Design notes: a nanobody against a NIPSNAP domain-containing protein

The target is a NIPSNAP domain-containing protein from a Chloroflexota bacterium, possibly one domain of it, and the binder is a nanobody; residues are numbered sequentially along each chain.

Target sequence: MPMFRRVLTGRVAPGKHGEFLRAVEEALDYQSARGIEARFSVWDAITGQASTVEIVAEFEDLRELEQFEELAAQDQEFAKLRRAVREAMVFDSAVINIYRNLV
Starting nanobody: QVQLQESGGGSVQAGGSLRLSCVASGSVDSIRLRDWYRQAPGKQRELVAGITRHGYTRYGDFVKGRFTISRDNAKNTVYLQMDSLKPEDTAVYYCAAGLGLRWRREADYWGHGTQVTVSS

Co-folded model of the target and the binder:
């Protein structure tokens, strides 16, 4: 069972769902090649605010979470790839929450 | 369903080279990771190299630049070019495919393996 879940929630910009998915898949491929072992999934909302998506990462422990955050903070190629994801989203719509597993 | 077939194994003297191939068939569009693993007698299976659908690569620490993974998408084939071979590289080499994005935890399909033997 994963210990932590990191959830990015935001909205995809009008007409950019294909661009969003391509950018996310490339970013996920890159971070996997850099040794990030978290399980990632990407979700499209079928109710609620239109075009809402979630990018979910599940980490077994704090070490895995910290490895991801270090890559995110210091790796320039990853920064470029994450910018491409955000460019397909509505400006300033993304919120990141990190949850600890209680049960 | 995915089927994987390795080829190119064999015997070579230390310092030599071999090129392994792995052809995938079946539901190949579902594959996100293409990998090579190896297992020597009495040792645990270990990652040699992997390549993602976008072409990003990862290598086991022991590779130290001696091996190169590559692919030919038209043929659904990945290659492992192994140069500067050492006796320590003697092992059965396995092709693997993952439907997920976690290389160490989710090799969903495996080939039968091909023997690589490096002699002094």
């Amino acid at each position: 069972m994963p210990m932590f879940r990191r959830v990015l929630t935001g909205r995809v910009a009008p007409g950019k769902h294909g661009e969003f998915l391509r950018a996310v898949e490339e970013a996920l491929d890159y971070q996997s090649a850099r040794g990030i072992e978290a399980r990632f999934s990407v979700w499209d909302a079928i109710t609620g605010q239109a075009s809402t998506v979630e990018i979910v990462a599940e980490f077994e422990d704090l070490r895995e979470l910290e490895q991801f955050e270090e890559l995110a903070a210091q790796d320039q190629e990853f920064a470029k790839l994450r910018r491409a994801v955000r460019e397909a989203m509505v400006f300033d719509s993304a919120v990141i929450n990190i949850y600890r597993n209680l049960v | 369903q995915v089927q994987l077939q390795e080829s190119g194994g064999g015997s070579v003297q230390a310092g030599g080279s071999l090129r392994l191939s792995c052809v995938a068939s079946g539901s190949v569009d579902s594959i996100r990771l293409r990998d090579w693993y190896r297992q020597a007698p009495g040792k645990q299976r270990e990652l040699v190299a992997g390549i993602t659908r976008h072409g990003y690569t990862r290598y086991g620490d022991f590779v130290k630049g001696r091996f190169t993974i590559s692919r030919d998408n038209a043929k659904n084939t990945v290659y492992l070019q192994m140069d500067s071979l050492k006796p320590e590289d003697t092992a059965v080499y396995y092709c693997a495919a993952g439907l997920g994005l976690r290389w160490r935890r989710e090799a969903d399909y495996w080939g039968h393996g091909t023997q690589v033997t490096v002699s002094s």

All structures and outcomes below came from a computer model; none was measured in a laboratory.

1. The first variant carried L33R + R53K + H54L + L101Y, changing one residue in CDR1, two in CDR2 and one in CDR3. Predicted affinity rose, and it became the working design. Binder Arg53 had formed a salt bridge with the target's Glu25; Lys53 instead made a backbone hydrogen bond to target Asp29. Leu54 gave up the side-chain hydrogen bond His54 had made to Asp29, but kept its backbone bond there and its packing on Glu25, Glu26 and Asp29. Arg33 found no lasting partner. Tyr101 reached further than Leu101, touching Asp29 and Ser32 as well as Leu28. The larger aromatic side chain may have helped, though the four swaps were not separated.

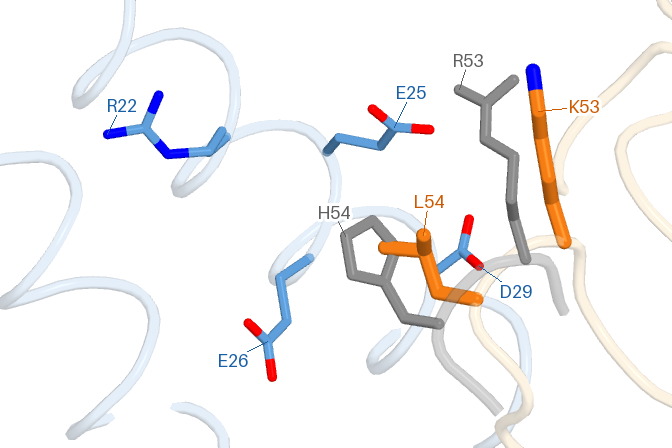
Close-up of H54L and R53K, with the old side chains gray, the new ones orange and the target's Arg22, Glu25, Glu26 and Asp29 blue. Here and below, any dashes link polar atoms that lie close in one sampled model; a bond that most other predictions lack is treated as absent in the text.

2. Next came R58N + R102G + W103R, one swap in CDR2 and two in CDR3. Predicted affinity rose by a large margin, and this variant became the working design. The binder settled into a shifted pose. Asn58 still packed on target Ala33, as Arg58 had. Arg102 had bridged to Glu60 while sitting near the like-charged Arg39; Gly102 made only slight contact. Trp103 had packed on Ser32 and Ala33, whereas Arg103 formed a salt bridge with Glu64 and a hydrogen bond to the backbone of Glu58. A positive charge at 103 plausibly suits this acidic patch, but the shifted pose and the joined swaps leave the credit shared.

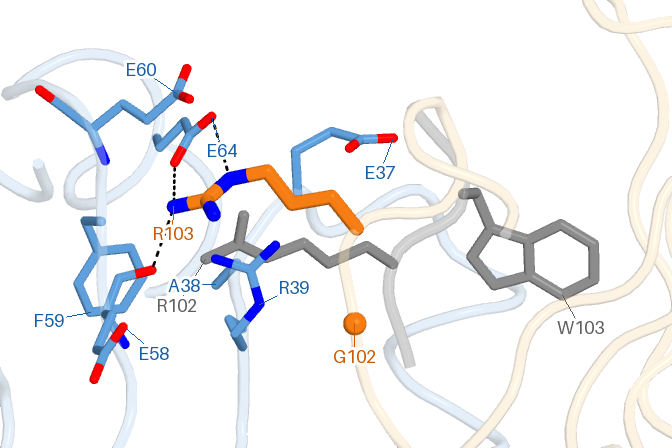
Close-up of W103R and R102G, the old binder laid onto the new pose, with the target's Glu37, Ala38, Arg39, Glu58, Phe59, Glu60 and Glu64.

3. A single swap followed, G98R, near the start of CDR3. Predicted affinity fell, so the working design stood. Neither Gly98 nor Arg98 had a steady target contact, so any effect was indirect. Elsewhere, binder Arg32 gained a salt bridge with target Glu25, and Arg103 gained a hydrogen bond to the backbone of Ser32, while Tyr101 lost its packing on Glu25 and Arg103 its packing on Ala38. These mixed changes do not explain the fall.

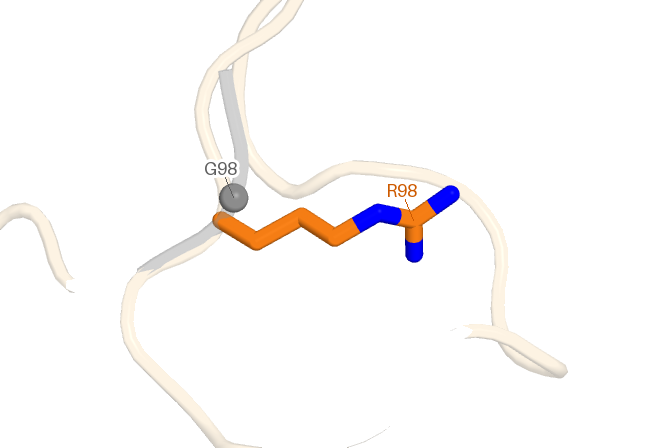
Close-up of G98R, where no target residue is close enough to be drawn.

4. The next variant joined T52K + K53H + Y56M in CDR2 with Y101K in CDR3. Predicted affinity fell steeply, and the working design was kept. There, Thr52 hydrogen-bonded to target Asp29, Tyr56 hydrogen-bonded to Glu26 and packed on Glu26, Asp29 and Tyr30, and Tyr101 packed on Glu25, Leu28 and Phe40. Lys53 touched Asp29 only lightly. The model could not place the variant reliably, so its new contacts are unknown. Losing two aromatic side chains at once may have contributed, even though the added lysines would face an acidic surface.

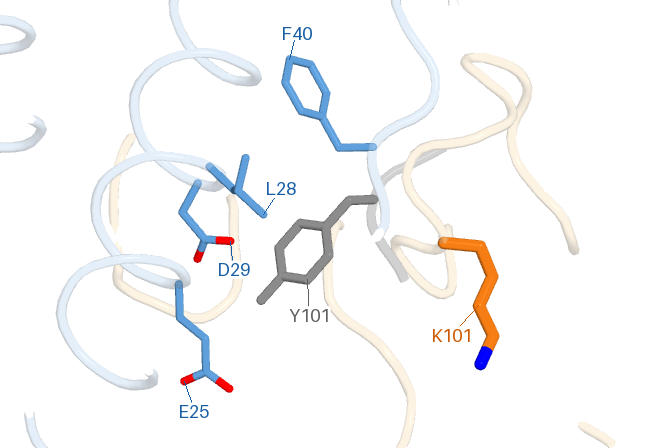
Close-up of Y101K, the variant laid onto the earlier design's pose, with the target's Glu25, Leu28, Asp29 and Phe40.

5. Two CDR1 swaps and one in CDR3 made up R32K + R34I + G100I. Predicted affinity fell, leaving the working design in place. Arg32 had held a salt bridge with target Asp29, and Lys32 made only marginal contact with that residue. Position 34 had no steady contact before or after. Ile100 gained packing on Arg39, but Tyr101 lost its packing on Phe40 and Arg103 its packing on Ala38. The lost salt bridge is one likely factor, not an isolated cause.

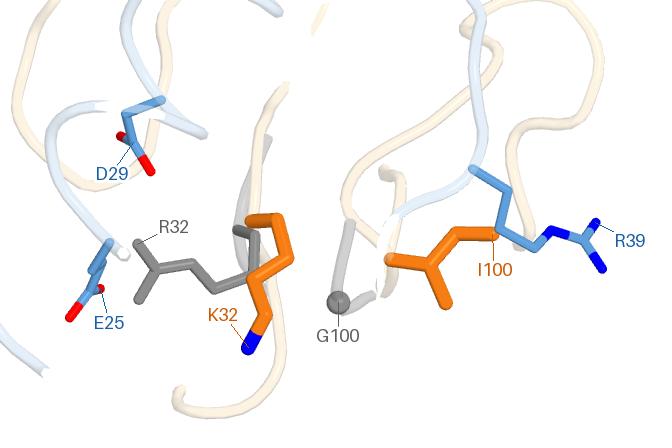
Close-up of R32K and G100I, with the target's Glu25, Asp29 and Arg39.

6. R33T + T52Q + Y101L + G102Y touched all three CDRs. The result was a large fall in predicted affinity, and the working design did not change. Arg33 and Gly102 had contributed little, but Thr52 had bonded to target Asp29, and Tyr101 had packed on Glu25, Leu28 and Phe40 with a backbone-to-backbone hydrogen bond to Phe40. No trustworthy pose emerged for the variant. Leucine is greasy but lacks tyrosine's ring and hydroxyl, which may have mattered, though any of the four swaps could have done the harm.

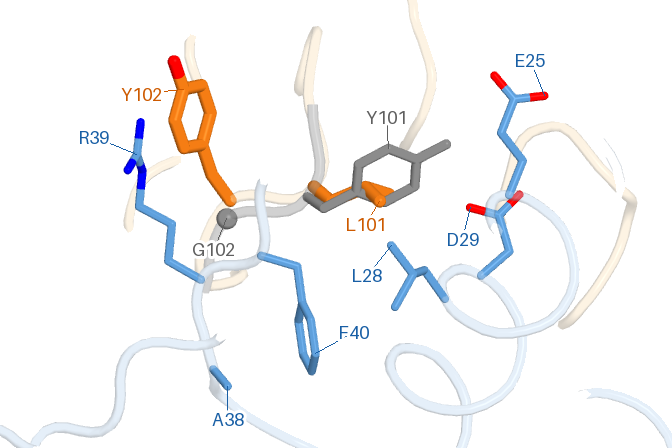
Close-up of Y101L and G102Y, with the target's Glu25, Leu28, Asp29, Ala38, Arg39 and Phe40.

7. L54K + Y56F in CDR2 were paired with E106D in CDR3. Predicted affinity dropped sharply, and the working design remained. Lys54 kept Leu54's listed contacts with target Glu26 and Asp29. Phe56 kept the packing of Tyr56 on Glu26, Asp29 and Tyr30 but lost the hydrogen bond to Glu26, since phenylalanine has no hydroxyl. Asp106, one carbon shorter than glutamate, lost the salt bridge to Arg39. Either loss could have weakened the modelled interface. Arg104 also lost its backbone hydrogen bond to Glu37.

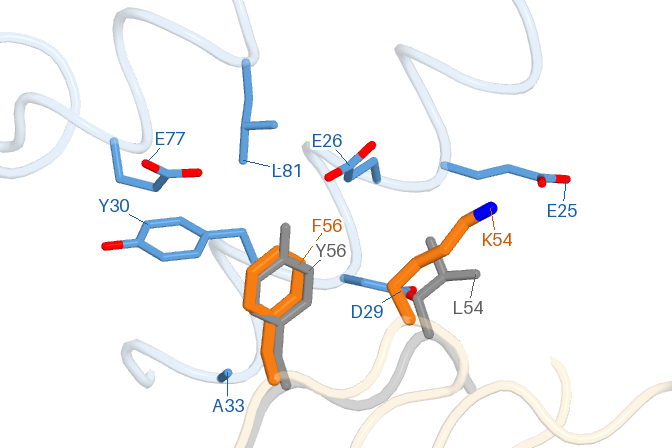
Close-up of Y56F and L54K, with the target's Glu25, Glu26, Asp29, Tyr30, Ala33, Glu77 and Leu81.

8. Four swaps, T52K + Y56R in CDR2 and R103V + R105H in CDR3, formed the next variant. Again predicted affinity fell by a wide margin, and the working design held. Arg103 had bridged to target Glu64, and Arg105 to Glu37, Glu60 and Glu64. Valine carries no charge and histidine is at most weakly positive, so these swaps probably cost attraction to the acids. Thr52 and Tyr56 were lost at the same time, and the variant's pose was too uncertain to read.

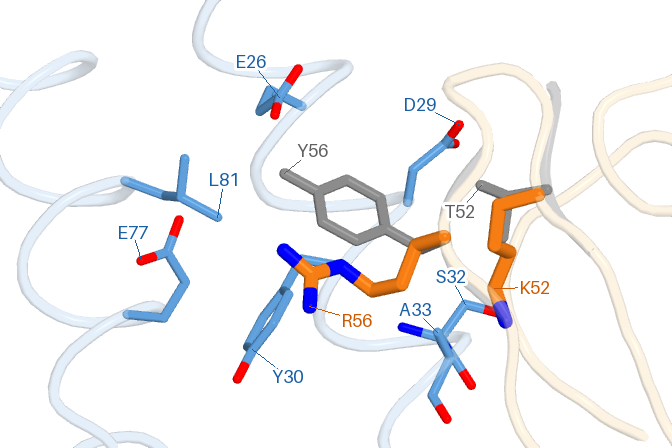
Close-up of Y56R and T52K, the variant laid onto the earlier design's pose, with the target's Glu26, Asp29, Tyr30, Ser32, Ala33, Glu77 and Leu81.

9. Y56N + Y101V + R105N came next, one swap in CDR2 and two in CDR3. Predicted affinity suffered a large fall, and the working design was retained. Asn56 hydrogen-bonded to target Asp29 and packed on Ala33, but lost Tyr56's contacts with Glu26 and Tyr30. Val101 kept only Leu28. Asn105 had no steady contact, where Arg105 had bridged three glutamates. The smaller side chains and the missing charge fit the fall together; their separate shares are unknown.

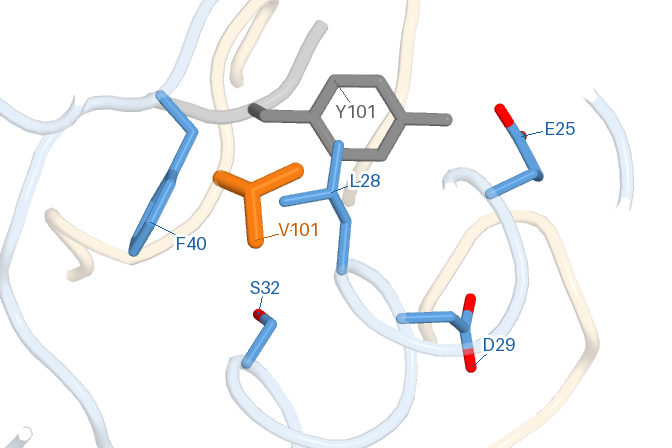
Close-up of Y101V, with the target's Glu25, Leu28, Asp29, Ser32 and Phe40.

10. This variant combined K53R + L54I + Y56D in CDR2 with Y101T in CDR3. Predicted affinity fell far, so nothing was carried forward. Leu54 had packed on target Glu26 and Asp29, beside Tyr56, while Tyr101 had covered Glu25, Leu28 and Phe40. The model gave no dependable placement after the swaps. Asp56 would put a negative charge where Tyr56 had met two acids, a likely source of repulsion, but the other swaps cloud the reading.

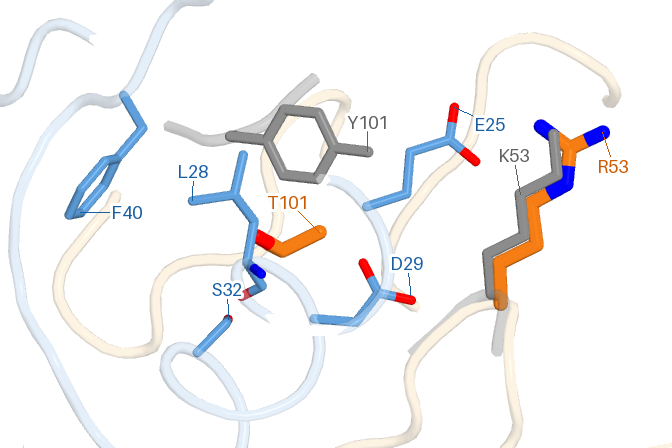
Close-up of Y101T and K53R, the variant laid onto the earlier design's pose, with the target's Glu25, Leu28, Asp29, Ser32 and Phe40.

11. L54M in CDR2 was joined by Y101W + R104L + E106P in CDR3. Predicted affinity fell, and the working design stayed. Met54 and Trp101 kept the contacts of the residues they replaced and each added one, Met54 with target Glu25 and Trp101 with Asp29. Leu104, however, lost the hydrogen bonds Arg104 had made to Ser32 and Glu37, packing instead on Ala38 and Arg39. Pro106 lost Glu106's salt bridge with Arg39. The polar losses at 104 and 106 look the likelier cause, though this is not settled.

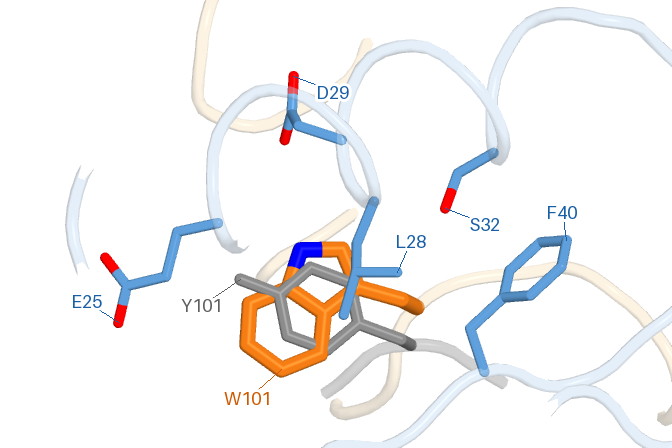
Close-up of Y101W, with the target's Glu25, Leu28, Asp29, Ser32 and Phe40.

12. One CDR2 swap, N58D, was tried alone. Predicted affinity rose, and the variant became the working design. Asp58 packed on target Ala33 just as Asn58 had. Elsewhere Arg103 moved out of its close approach to the like-charged Arg39 but lost its hydrogen bond to the backbone of Glu58, and Arg105 lost its salt bridge with Glu64. The contacts do not account for the gain, but the swap itself is isolated.

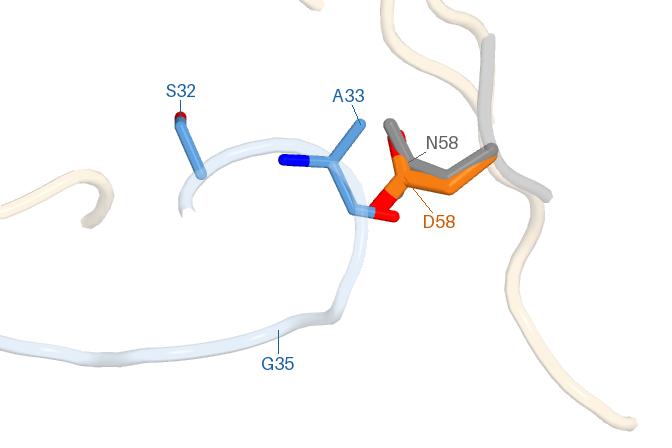
Close-up of N58D, with the target's Ser32, Ala33 and Gly35.

13. D58N + G98R + G100I reversed the previous swap and replaced two CDR3 glycines. Predicted affinity fell heavily, and the working design was unchanged. Asp58 had packed on target Ala33, while neither glycine had a steady contact. The variant's pose could not be trusted. Since Asn58 had served in the earlier working design, the bulkier residues at 98 and 100 probably added to the fall.

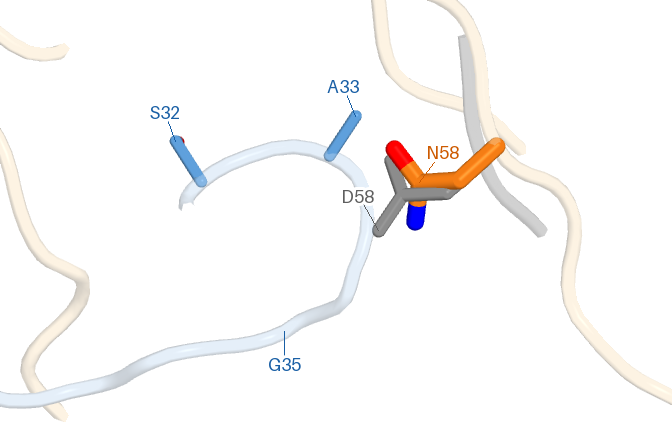
Close-up of D58N, with the target's Ser32, Ala33 and Gly35.

14. R32K, in CDR1, was then tested by itself. Predicted affinity fell, and the working design kept Arg32. Its salt bridge with target Asp29 gave way to a faint contact from Lys32, and Arg103 lost packing on Glu37 and Arg39. Both residues are positively charged, so charge alone was not enough; the lost salt bridge is the plainest explanation.

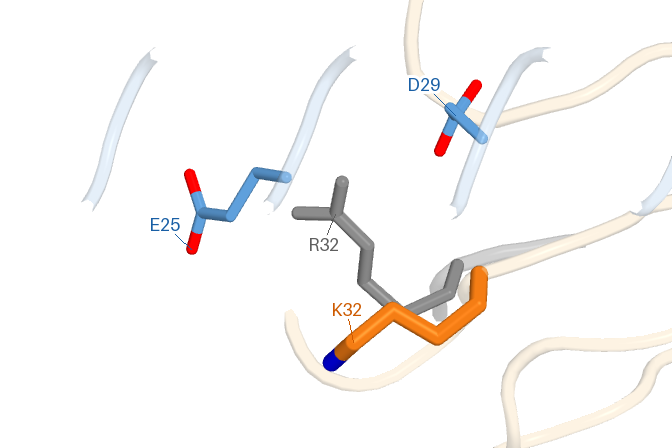
Close-up of R32K, with the target's Glu25 and Asp29.

15. Another lone swap, Y56V, fell in CDR2. The drop in predicted affinity was large, and the working design kept Tyr56. That residue had hydrogen-bonded to target Glu26 and packed on Glu26, Asp29 and Tyr30. Valine is smaller and has no polar group to replace that bond, which probably explains the loss, although the variant had no reliable pose to confirm it.

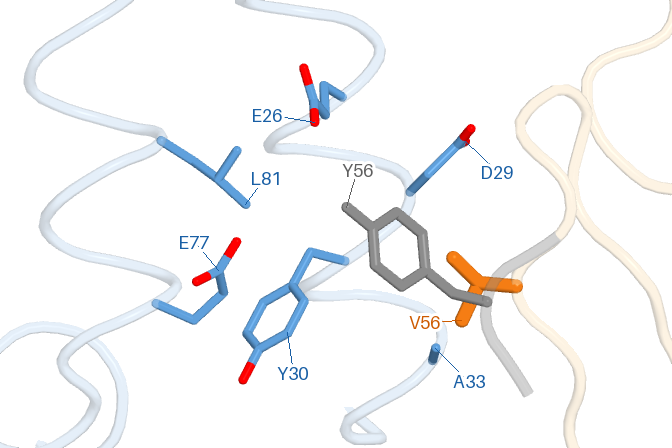
Close-up of Y56V, with the target's Glu26, Asp29, Tyr30, Ala33, Glu77 and Leu81.

16. D58R in CDR2 accompanied Y101L + R104K + E106R in CDR3. Predicted affinity fell greatly, and the working design survived. Tyr101 had by then packed on target Leu28, Asp29 and Phe40 and hydrogen-bonded to Asp29; leucine cannot supply that side-chain bond. Arg104 had hydrogen-bonded to the backbone of Ser32, and Glu106 had sat near the like-charged Glu60. With the variant's placement unclear, the harm cannot be assigned to one swap.

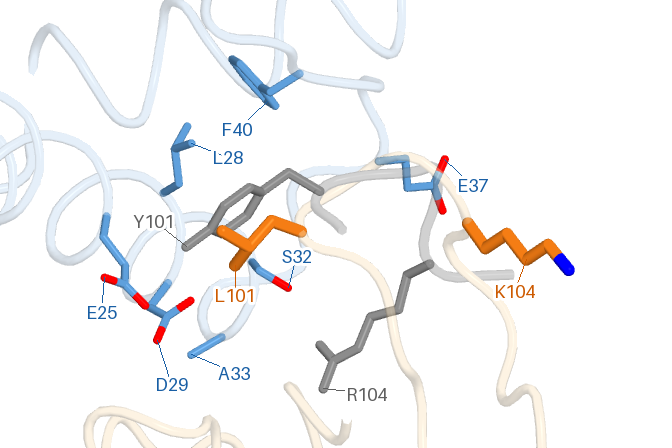
Close-up of Y101L and R104K, with the target's Glu25, Leu28, Asp29, Ser32, Ala33, Glu37 and Phe40.

The best design overall was the variant from trial 12, with predicted affinity far above that of the starting nanobody.

Final nanobody: QVQLQESGGGSVQAGGSLRLSCVASGSVDSIRRRDWYRQAPGKQRELVAGITKLGYTDYGDFVKGRFTISRDNAKNTVYLQMDSLKPEDTAVYYCAAGLGYGRRREADYWGHGTQVTVSS

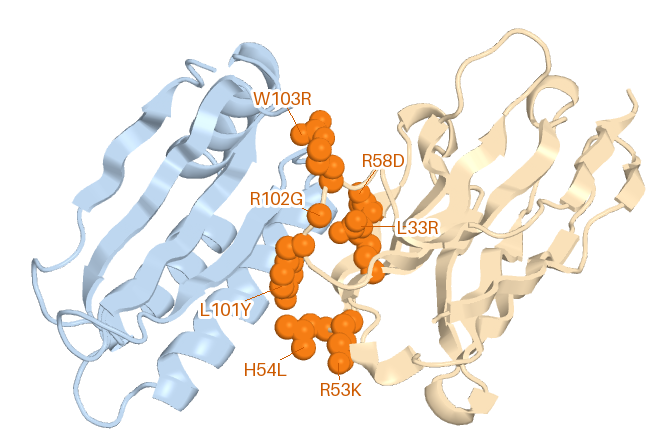
The whole final complex, with the target pale blue, the binder pale orange and the side chains that differ from the start shown as orange spheres.

What this target wants, by these predictions, is a binder that meets its acidic helix with a mix of aromatic, polar and positive side chains. The firmest lessons come from swaps made alone. Position 56 favors tyrosine, which both packs and hydrogen-bonds beside Glu26 and Asp29; valine alone was much worse, and no variant with another residue there did well. Position 32 favors arginine, paired with Asp29, over lysine. Position 58, against Ala33, favors aspartate over asparagine, for reasons the contacts leave open. Position 98 is best left as glycine.

Other lessons are less certain because swaps came together. Position 101 seems to want a large aromatic: tyrosine arrived with a gain, tryptophan kept its contacts in a variant that fell, and lysine, leucine, valine and threonine all appeared in steep falls. Threonine at 52, bonded to Asp29, is worth keeping. Leucine at 54 works well, though its replacements were never tested alone. Arginines at 103, 104 and 105 suit the stretch from Ser32 to Glu64, where they meet Glu37, Glu60 and Glu64, and variants that removed their charge fared worse. Glutamate at 106 is the safer choice, although its role changed between poses.

The predictions advise against trading Tyr56 for a small, charged or purely greasy residue, adding bulk at glycines 98 and 100, or assuming that any positive charge will do near the acids.